# A helical minibinder on a nuclear transport factor 2 family protein

The surface this binder covers is mostly β-sheet, with exposed aromatic and aliphatic side chains among scattered acidic ones, bordered by loops and a short stretch of helix. It belongs to a nuclear transport factor 2 family protein from Sphingobacteriaceae, and the 73-residue binder lays two helices against it.

Target sequence, possibly one domain of the protein: MKNLLIVLLVLLAGSTWAQAPKKNGIIYKEHPYITIVNKSNDLFIKQDWAGLAKLYADTAIFYDPTSPKKISLADQKKGWAAIAKDWGQIKIVKVGYPDGLAYDKDPFTVQSWWTITTVNKKTKKTAKFHLVQFDEFNKAGKIAVEIAYYDQTPLINASK

Starting binder: GEEYNLSSPSDKAYLAMRQLDRMLDDNPDDEETKRQLLAIFLTIYRSVAPSASPEELEILAKMLRKFVAKVKR

This is the structural model for those sequences.
């Protein structure tokens, strides 16, 4: 029993983040999947929904940061059209550069940073906000999961 | 059904929070940008914290406290 307690305490101490640093993969500065994410913004600005949808797996899942519910590609396509109906003069400006995250065990992910400026077509007010995006790629080179984080307040204020 | 689970530490969420910290350091005098970075940080925190382990939650809470203190400087 004494030796078991000592082993337990050592195991607990070892799990407290005191271990040596370990890599979880490789970060690419340049990668074809980064190019695909850049292209997706260009296609969105052109309102080329058919071209944009082709970058995604048919089963792609989108996450809205204000809801835990999964959004299908079919519903996301409706969302793209709805955005373009209400919002114009969309500018998407890169902040720094995207990273290609080649995880050892998780899907290849592109992390990207954007500043978005747009004008509400009804109110004529401008919204400007920052956005963090993650795009997970499948083995076929299609986006399978997309997550975006952004502050909704500028959009809400501009829609009033 | 199976849902996208943010319960385990996602390297993506932690990397995003660290990048927000860097952007905060790069914009020390831009109060609007600092507010927006905090709002994004809180959005990420709210998306991952409910499913976080006690150890992960402690790390997240510490990151949040440091980020908020830096925004208010």
């Amino acid at each position: 029993m004494k030796n078991l307690l000592i082993v337990l305490l050592v195991l607990l101490a070892g799990s407290t983040w005191a271990q040596a640093p370990k890599k979880n993969g490789i970060i690419y500065k340049e990668h074809p999947y980064i190019t695909i994410v850049n292209k997706s913004n260009d296609l969105f600005i052109k309102q080329d929904w058919a071209g944009l949808a082709k970058l995604y797996a048919d089963t792609a899942i989108f996450y809205d940061p204000t809801s835990p519910k999964k959004i299908s590609l079919a519903d996301q396509k409706k969302g793209w059209a709805a955005i373009a109906k209400d919002w114009g003069q969309i500018k998407i400006v890169k902040v720094g550069y995207p990273d290609g995250l080649a995880y050892d065990k998780d899907p290849f992910t592109v992390q990207s940073w954007w500043t978005i400026t747009t004008v509400n077509k009804k109110t004529k007010k401008t919204a400007k906000f920052h956005l963090v995006q993650f795009d997970e790629f499948n083995k076929a080179g299609k986006i399978a999961v997309e997550i975006a984080y952004y502050d909704q307040t500028p959009l809400i204020n501009a829609s009033k | 059904g199976e849902e996208y689970n943010l319960s385990s530490p996602s390297d993506k969420a932690y990397l995003a929070m660290r990048q927000l910290d860097r952007m905060l350091d790069d914009n020390p005098d831009d109060e609007e940008t600092k507010r927006q970075l905090l709002a994004i940080f809180l959005t990420i925190y709210r998306s991952v914290a409910p499913s976080a382990s006690p150890e992960e939650l402690e790390i997240l809470a510490k990151m949040l406290r440091k980020f908020v203190a830096k925004v208010k400087r």

All structures and outcomes here are predictions, with no affinity measurements behind them. Each candidate carries one edit to the binder and is compared with the running best, initially the starting design.

## The two helices against the sheet

The first candidate has asparagine in place of Thr33, a helix 2 residue that only grazes the target's His130. It underperforms in silico, and its position on the target becomes uncertain. So light a contact explains little, though asparagine's poor fit in helices may contribute.

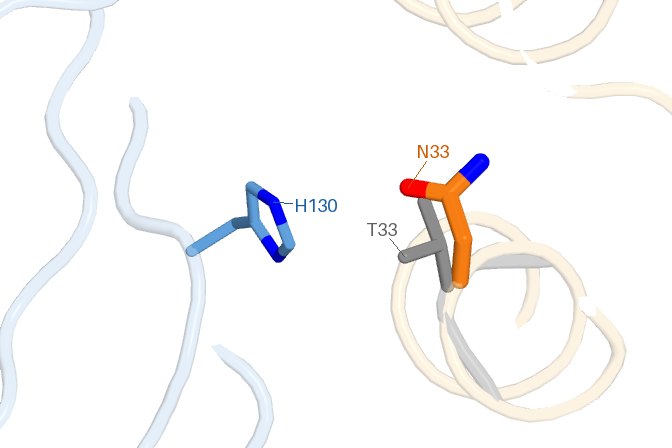
Asparagine in place of Thr33, overlaid on the earlier pose, with the old side chain gray, the new one orange and the target's His130 blue. The close-ups each come from a single predicted structure, whose polar contacts are dashed; the text counts only contacts that most of the models share.

Next comes arginine in place of Lys12, on helix 1. The lysine lies against the target's Thr109, Phe134 and Glu136, forming a salt bridge with the glutamate. The edit is predicted to be deleterious, with no reliable binding mode. Since the charge is preserved, the likely problem is shape: a broad guanidinium group may not fit where a slim lysine does.

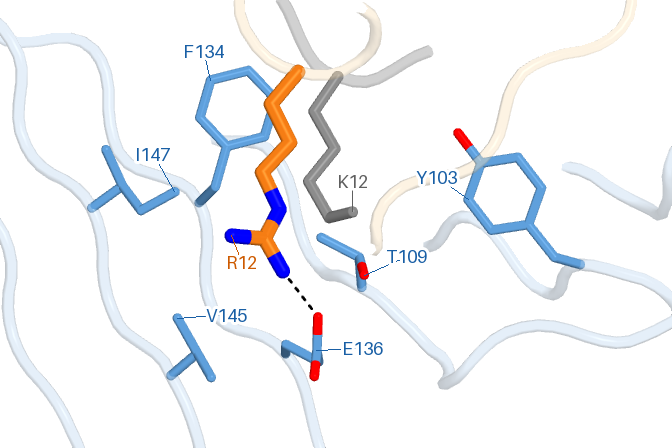
Arginine in place of Lys12, with target residues including Thr109, Phe134 and Glu136.

Further along helix 1, leucine goes in place of Gln19, which rests on the target's Trp113. This candidate underperforms in silico and cannot be placed with confidence. Leucine might seem a natural partner for tryptophan, but the target's Asp99 is also nearby, and the site probably prefers a longer side chain with a polar tip.

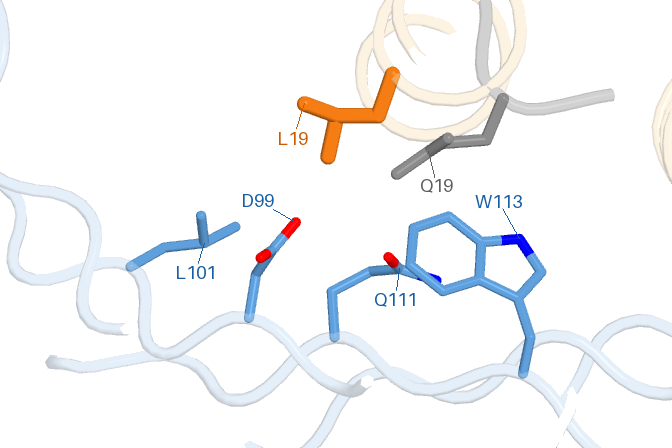
Leucine in place of Gln19, near the target's Asp99, Leu101, Gln111 and Trp113.

On helix 2, glycine in place of Ala39 removes a methyl group that touches the target's Asp151. The change is predicted to be neutral, and the starting design remains the running best. Glycine keeps only a faint contact with the aspartate, suggesting that the methyl contributes little.

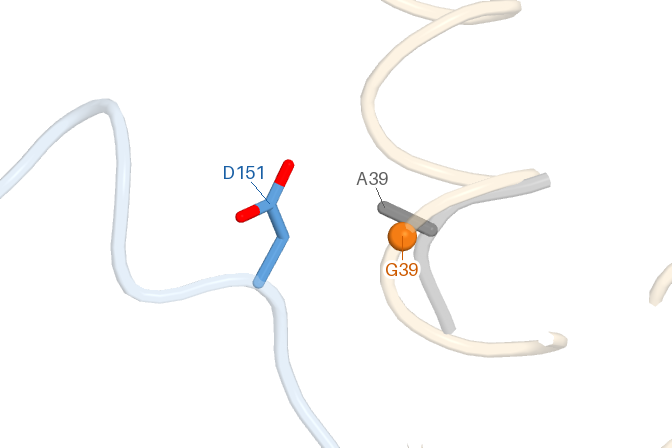
Glycine in place of Ala39, beside the target's Asp151.

Another candidate puts arginine in place of Gln19, again changing the side chain over the target's Trp113. It outperforms the starting design in silico and becomes the running best. Arginine retains the tryptophan contact, forms a salt bridge with the target's Asp99 and hydrogen-bonds to the backbone of target Tyr97. Its length probably lets it lie along the ring and still deliver a charge beyond it, which leucine cannot do.

The surroundings adjust too. The binder's Leu6 meets target Phe134, and its Met23 meets target Val95. Binder Lys12 gains a backbone hydrogen bond with target Gln111 while losing its nonpolar contact with target Glu136.

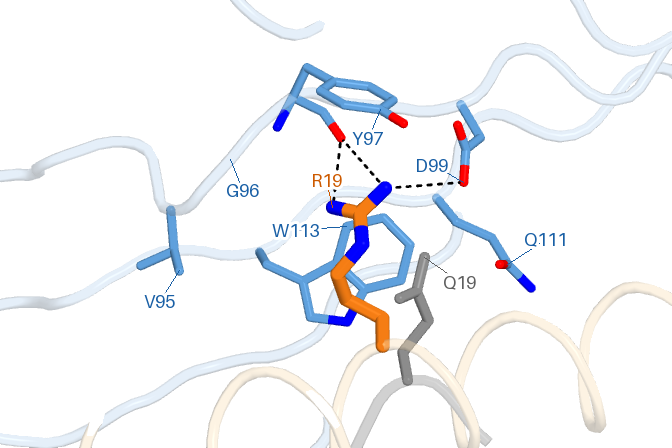
Arginine in place of Gln19, with target residues including Tyr97, Asp99 and Trp113.

## Helix 2, the N-terminal loop and position 19

With Arg19 carried forward, threonine is tried in place of Ser51, a helix 2 residue with no lasting contact with the target. The edit is predicted to be strongly deleterious, leaving the docking unresolved. Interface contacts do not explain this; the added branch may disturb the binder's own local structure.

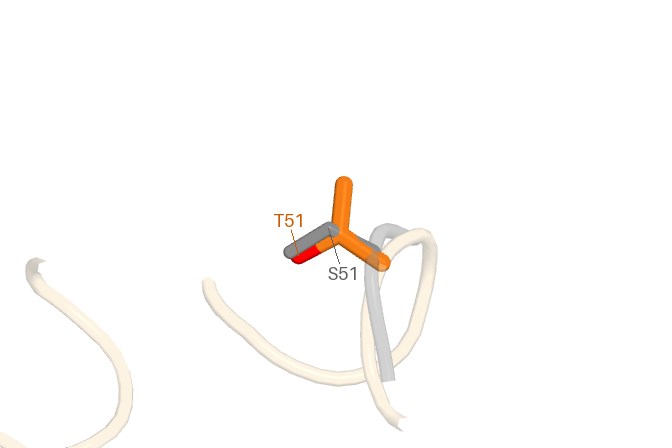
Threonine in place of Ser51, overlaid on the earlier pose, with no target residue close enough to draw.

Valine in place of Ile44 shortens a helix 2 side chain that leans on the target's Tyr149. The candidate underperforms by a wide margin in silico, and no dependable pose emerges. Valine is only one carbon smaller, so the contact with the ring seems to need isoleucine's full reach.

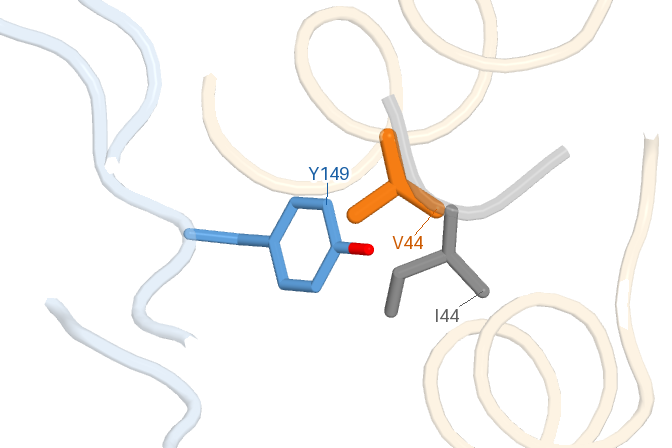
Valine in place of Ile44, next to the target's Tyr149.

In the N-terminal loop, the edit is glutamate in place of Tyr4. In the running best, this tyrosine contacts the target's Tyr63 and Ile147 and hydrogen-bonds to its Glu136. The prediction is strongly deleterious, with the binder's placement in doubt. Glutamate gives up the aromatic surface and would bring a negative charge near the target's carboxylate, and either could be responsible.

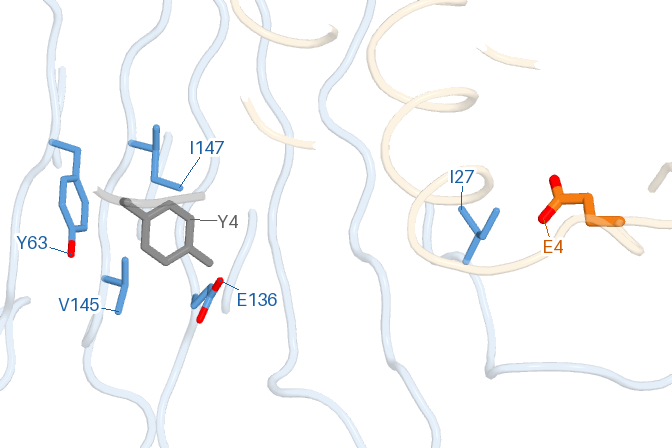
Glutamate in place of Tyr4, overlaid on the earlier pose, with target residues including Tyr63, Glu136 and Ile147.

Back on helix 1, serine in place of Arg19 replaces the side chain linking the target's Tyr97, Asp99 and Trp113. It underperforms in silico and yields no convincing complex. Serine is polar but presumably too short to span these partners. Together with the leucine result, this suggests that the position needs both length and polarity.

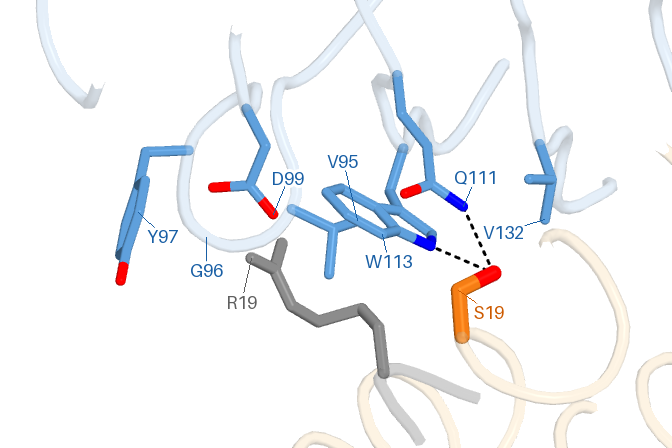
Serine in place of Arg19, with target residues including Tyr97, Asp99 and Trp113.

Lysine in place of Leu37 introduces a charge on helix 2, where the leucine has no persistent target contact. This is predicted to be highly deleterious, and the pose is uncertain. No lost interface contact accounts for it. Perhaps the leucine helps hold the binder's helices together, a job poorly suited to a charged residue.

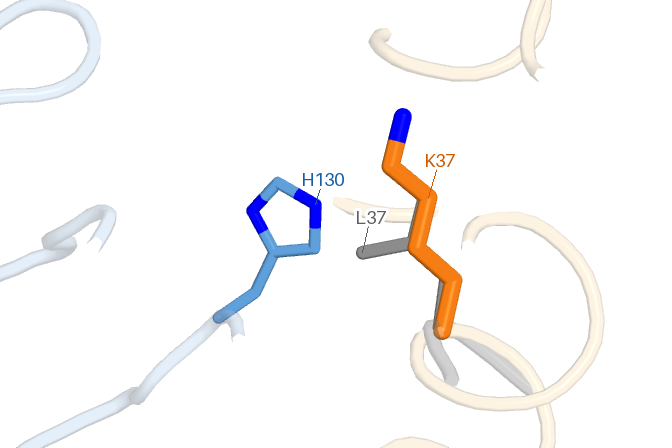
Lysine in place of Leu37, overlaid on the earlier pose near the target's His130.

## Helix 2 along the target's Tyr149, Tyr150 and Asp151

The binder's Arg35 forms a salt bridge with the target's Asp151, and the next candidate has histidine in its place. It falls far short of the running best in silico, without a trustworthy binding mode. Histidine is shorter and mostly uncharged at neutral pH, so it probably cannot maintain the ion pair.

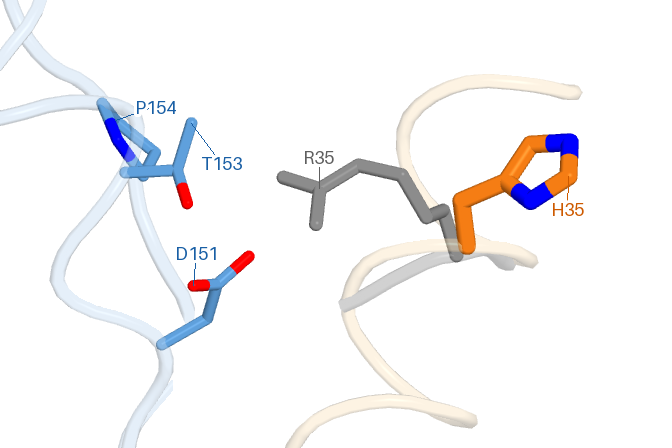
Histidine in place of Arg35, near the target's Asp151, Thr153 and Pro154.

Alanine in place of Ile44 leaves just a methyl group where isoleucine meets the target's Tyr149. The candidate underperforms heavily in silico and does not dock reliably. Alanine favors helices and valine does not, yet both fare badly, which points to lost hydrophobic bulk as the shared cause.

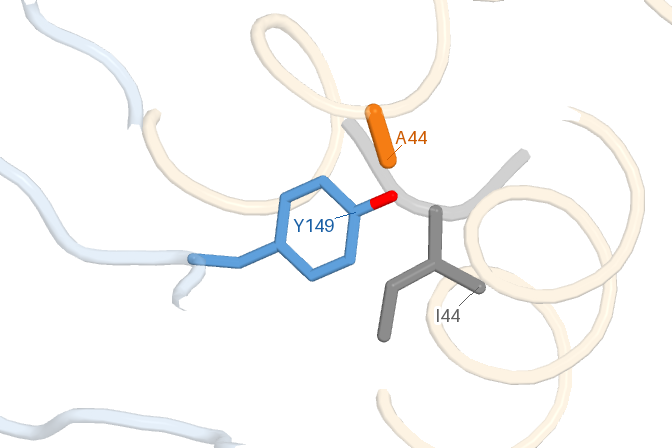
Alanine in place of Ile44, facing the target's Tyr149.

A turn earlier, valine goes in place of Ile40, which nestles among the target's His130, Val132, Tyr149 and Tyr150. The edit is predicted to be strongly deleterious, and the arrangement of the two chains becomes unclear. If isoleucine fits this hollow closely, even one missing carbon could leave a costly gap.

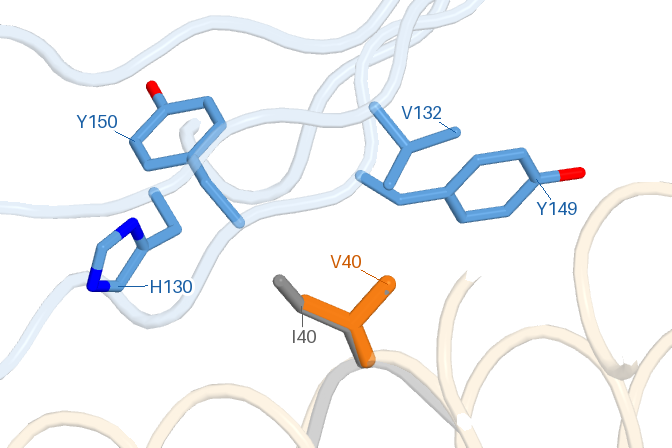
Valine in place of Ile40, overlaid on the earlier pose among the target's His130, Val132, Tyr149 and Tyr150.

Tryptophan in place of Ile40 offers those same target residues a much larger side chain. This candidate also underperforms greatly in silico, with no well-defined pose. The indole is probably too bulky for the space, so the site appears to select for shape as well as hydrophobicity.

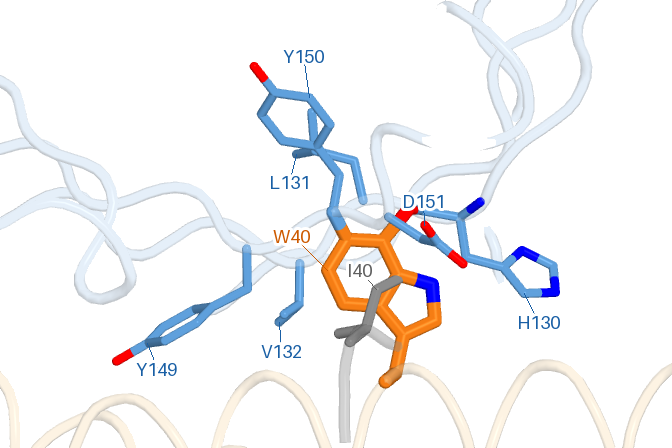
Tryptophan in place of Ile40, with target residues including His130, Val132, Tyr149 and Tyr150.

With proline in place of Ile40, both the side chain in that hollow and the helix backbone change. The predicted effect is severely deleterious, and the placement is again unreliable. Proline would fill the site poorly and, lacking an amide hydrogen, is likely to distort helix 2 as well.

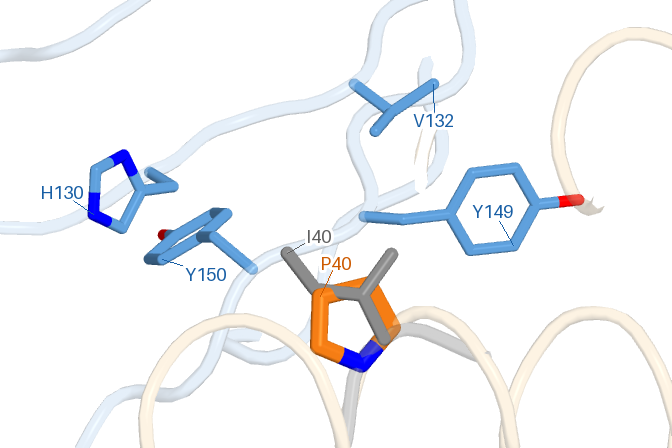
Proline in place of Ile40, overlaid on the earlier pose among the target's His130, Val132, Tyr149 and Tyr150.

## Helix 1 beside the target's Tyr103

Near the start of helix 1, histidine goes in place of Asp11, which lies against the target's Tyr103. This candidate outperforms the running best by a large margin in silico, and the edit is kept. Histidine both rests against the tyrosine and hydrogen-bonds to it. An imidazole plausibly suits an aromatic neighbor better than a carboxylate does, and removing a negative charge may help on a surface bearing several acids.

Nearby contacts reorganize. The binder's Ser8 now touches target Tyr103 and hydrogen-bonds to target Asp106, while binder Leu6 trades its contact with target Phe134 for a backbone hydrogen bond with target Asn24. Binder Tyr4 leaves target Ile147, and binder Lys12 loses a backbone hydrogen bond with target Tyr103. The predicted gain may owe something to this wider shift.

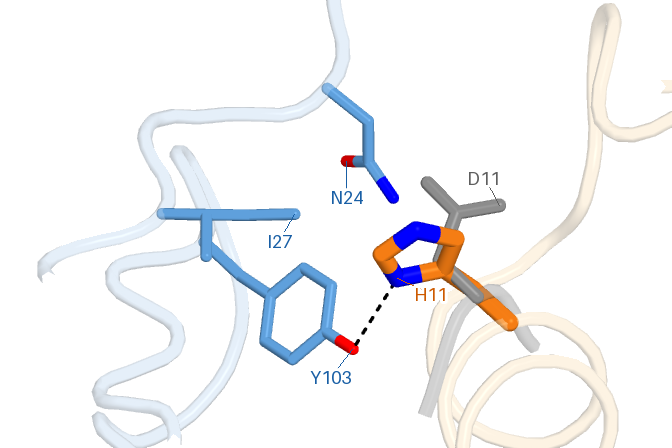
Histidine in place of Asp11, with the target's Asn24, Ile27 and Tyr103.

## What this target wants from a binder

The best design overall carries Arg19 and His11. It far outperforms the starting design in silico, and its interface is predicted with confidence.

Final binder: GEEYNLSSPSHKAYLAMRRLDRMLDDNPDDEETKRQLLAIFLTIYRSVAPSASPEELEILAKMLRKFVAKVKR

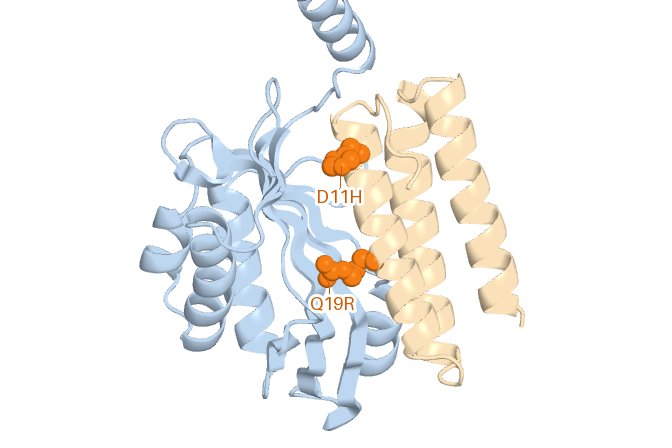
The final complex, with the target pale blue, the binder pale orange and the side chains that differ from the start as orange spheres.

On helix 1, the predictions favor side chains that combine surface contact with a polar interaction: histidine at 11 for the target's Tyr103, lysine at 12 for its Phe134 and Glu136, and arginine at 19 for its Trp113, Asp99 and Tyr97 backbone. On helix 2, they favor isoleucine at 40 in the hollow around the target's Val132, isoleucine at 44 against its Tyr149, and arginine at 35 opposite its Asp151. The binder's Gln36 also hydrogen-bonds to the target backbone, though no edit tests its importance.

The predictions argue against shortening either isoleucine, putting tryptophan or proline at 40, placing leucine or serine at 19, or replacing Lys12 with arginine or Arg35 with histidine. They also favor keeping the binder's Tyr4, Thr33, Leu37 and Ser51, although Tyr4 and Ser51 lie outside the final interface. Of the positions edited, only 39 accepts a smaller residue with little predicted cost.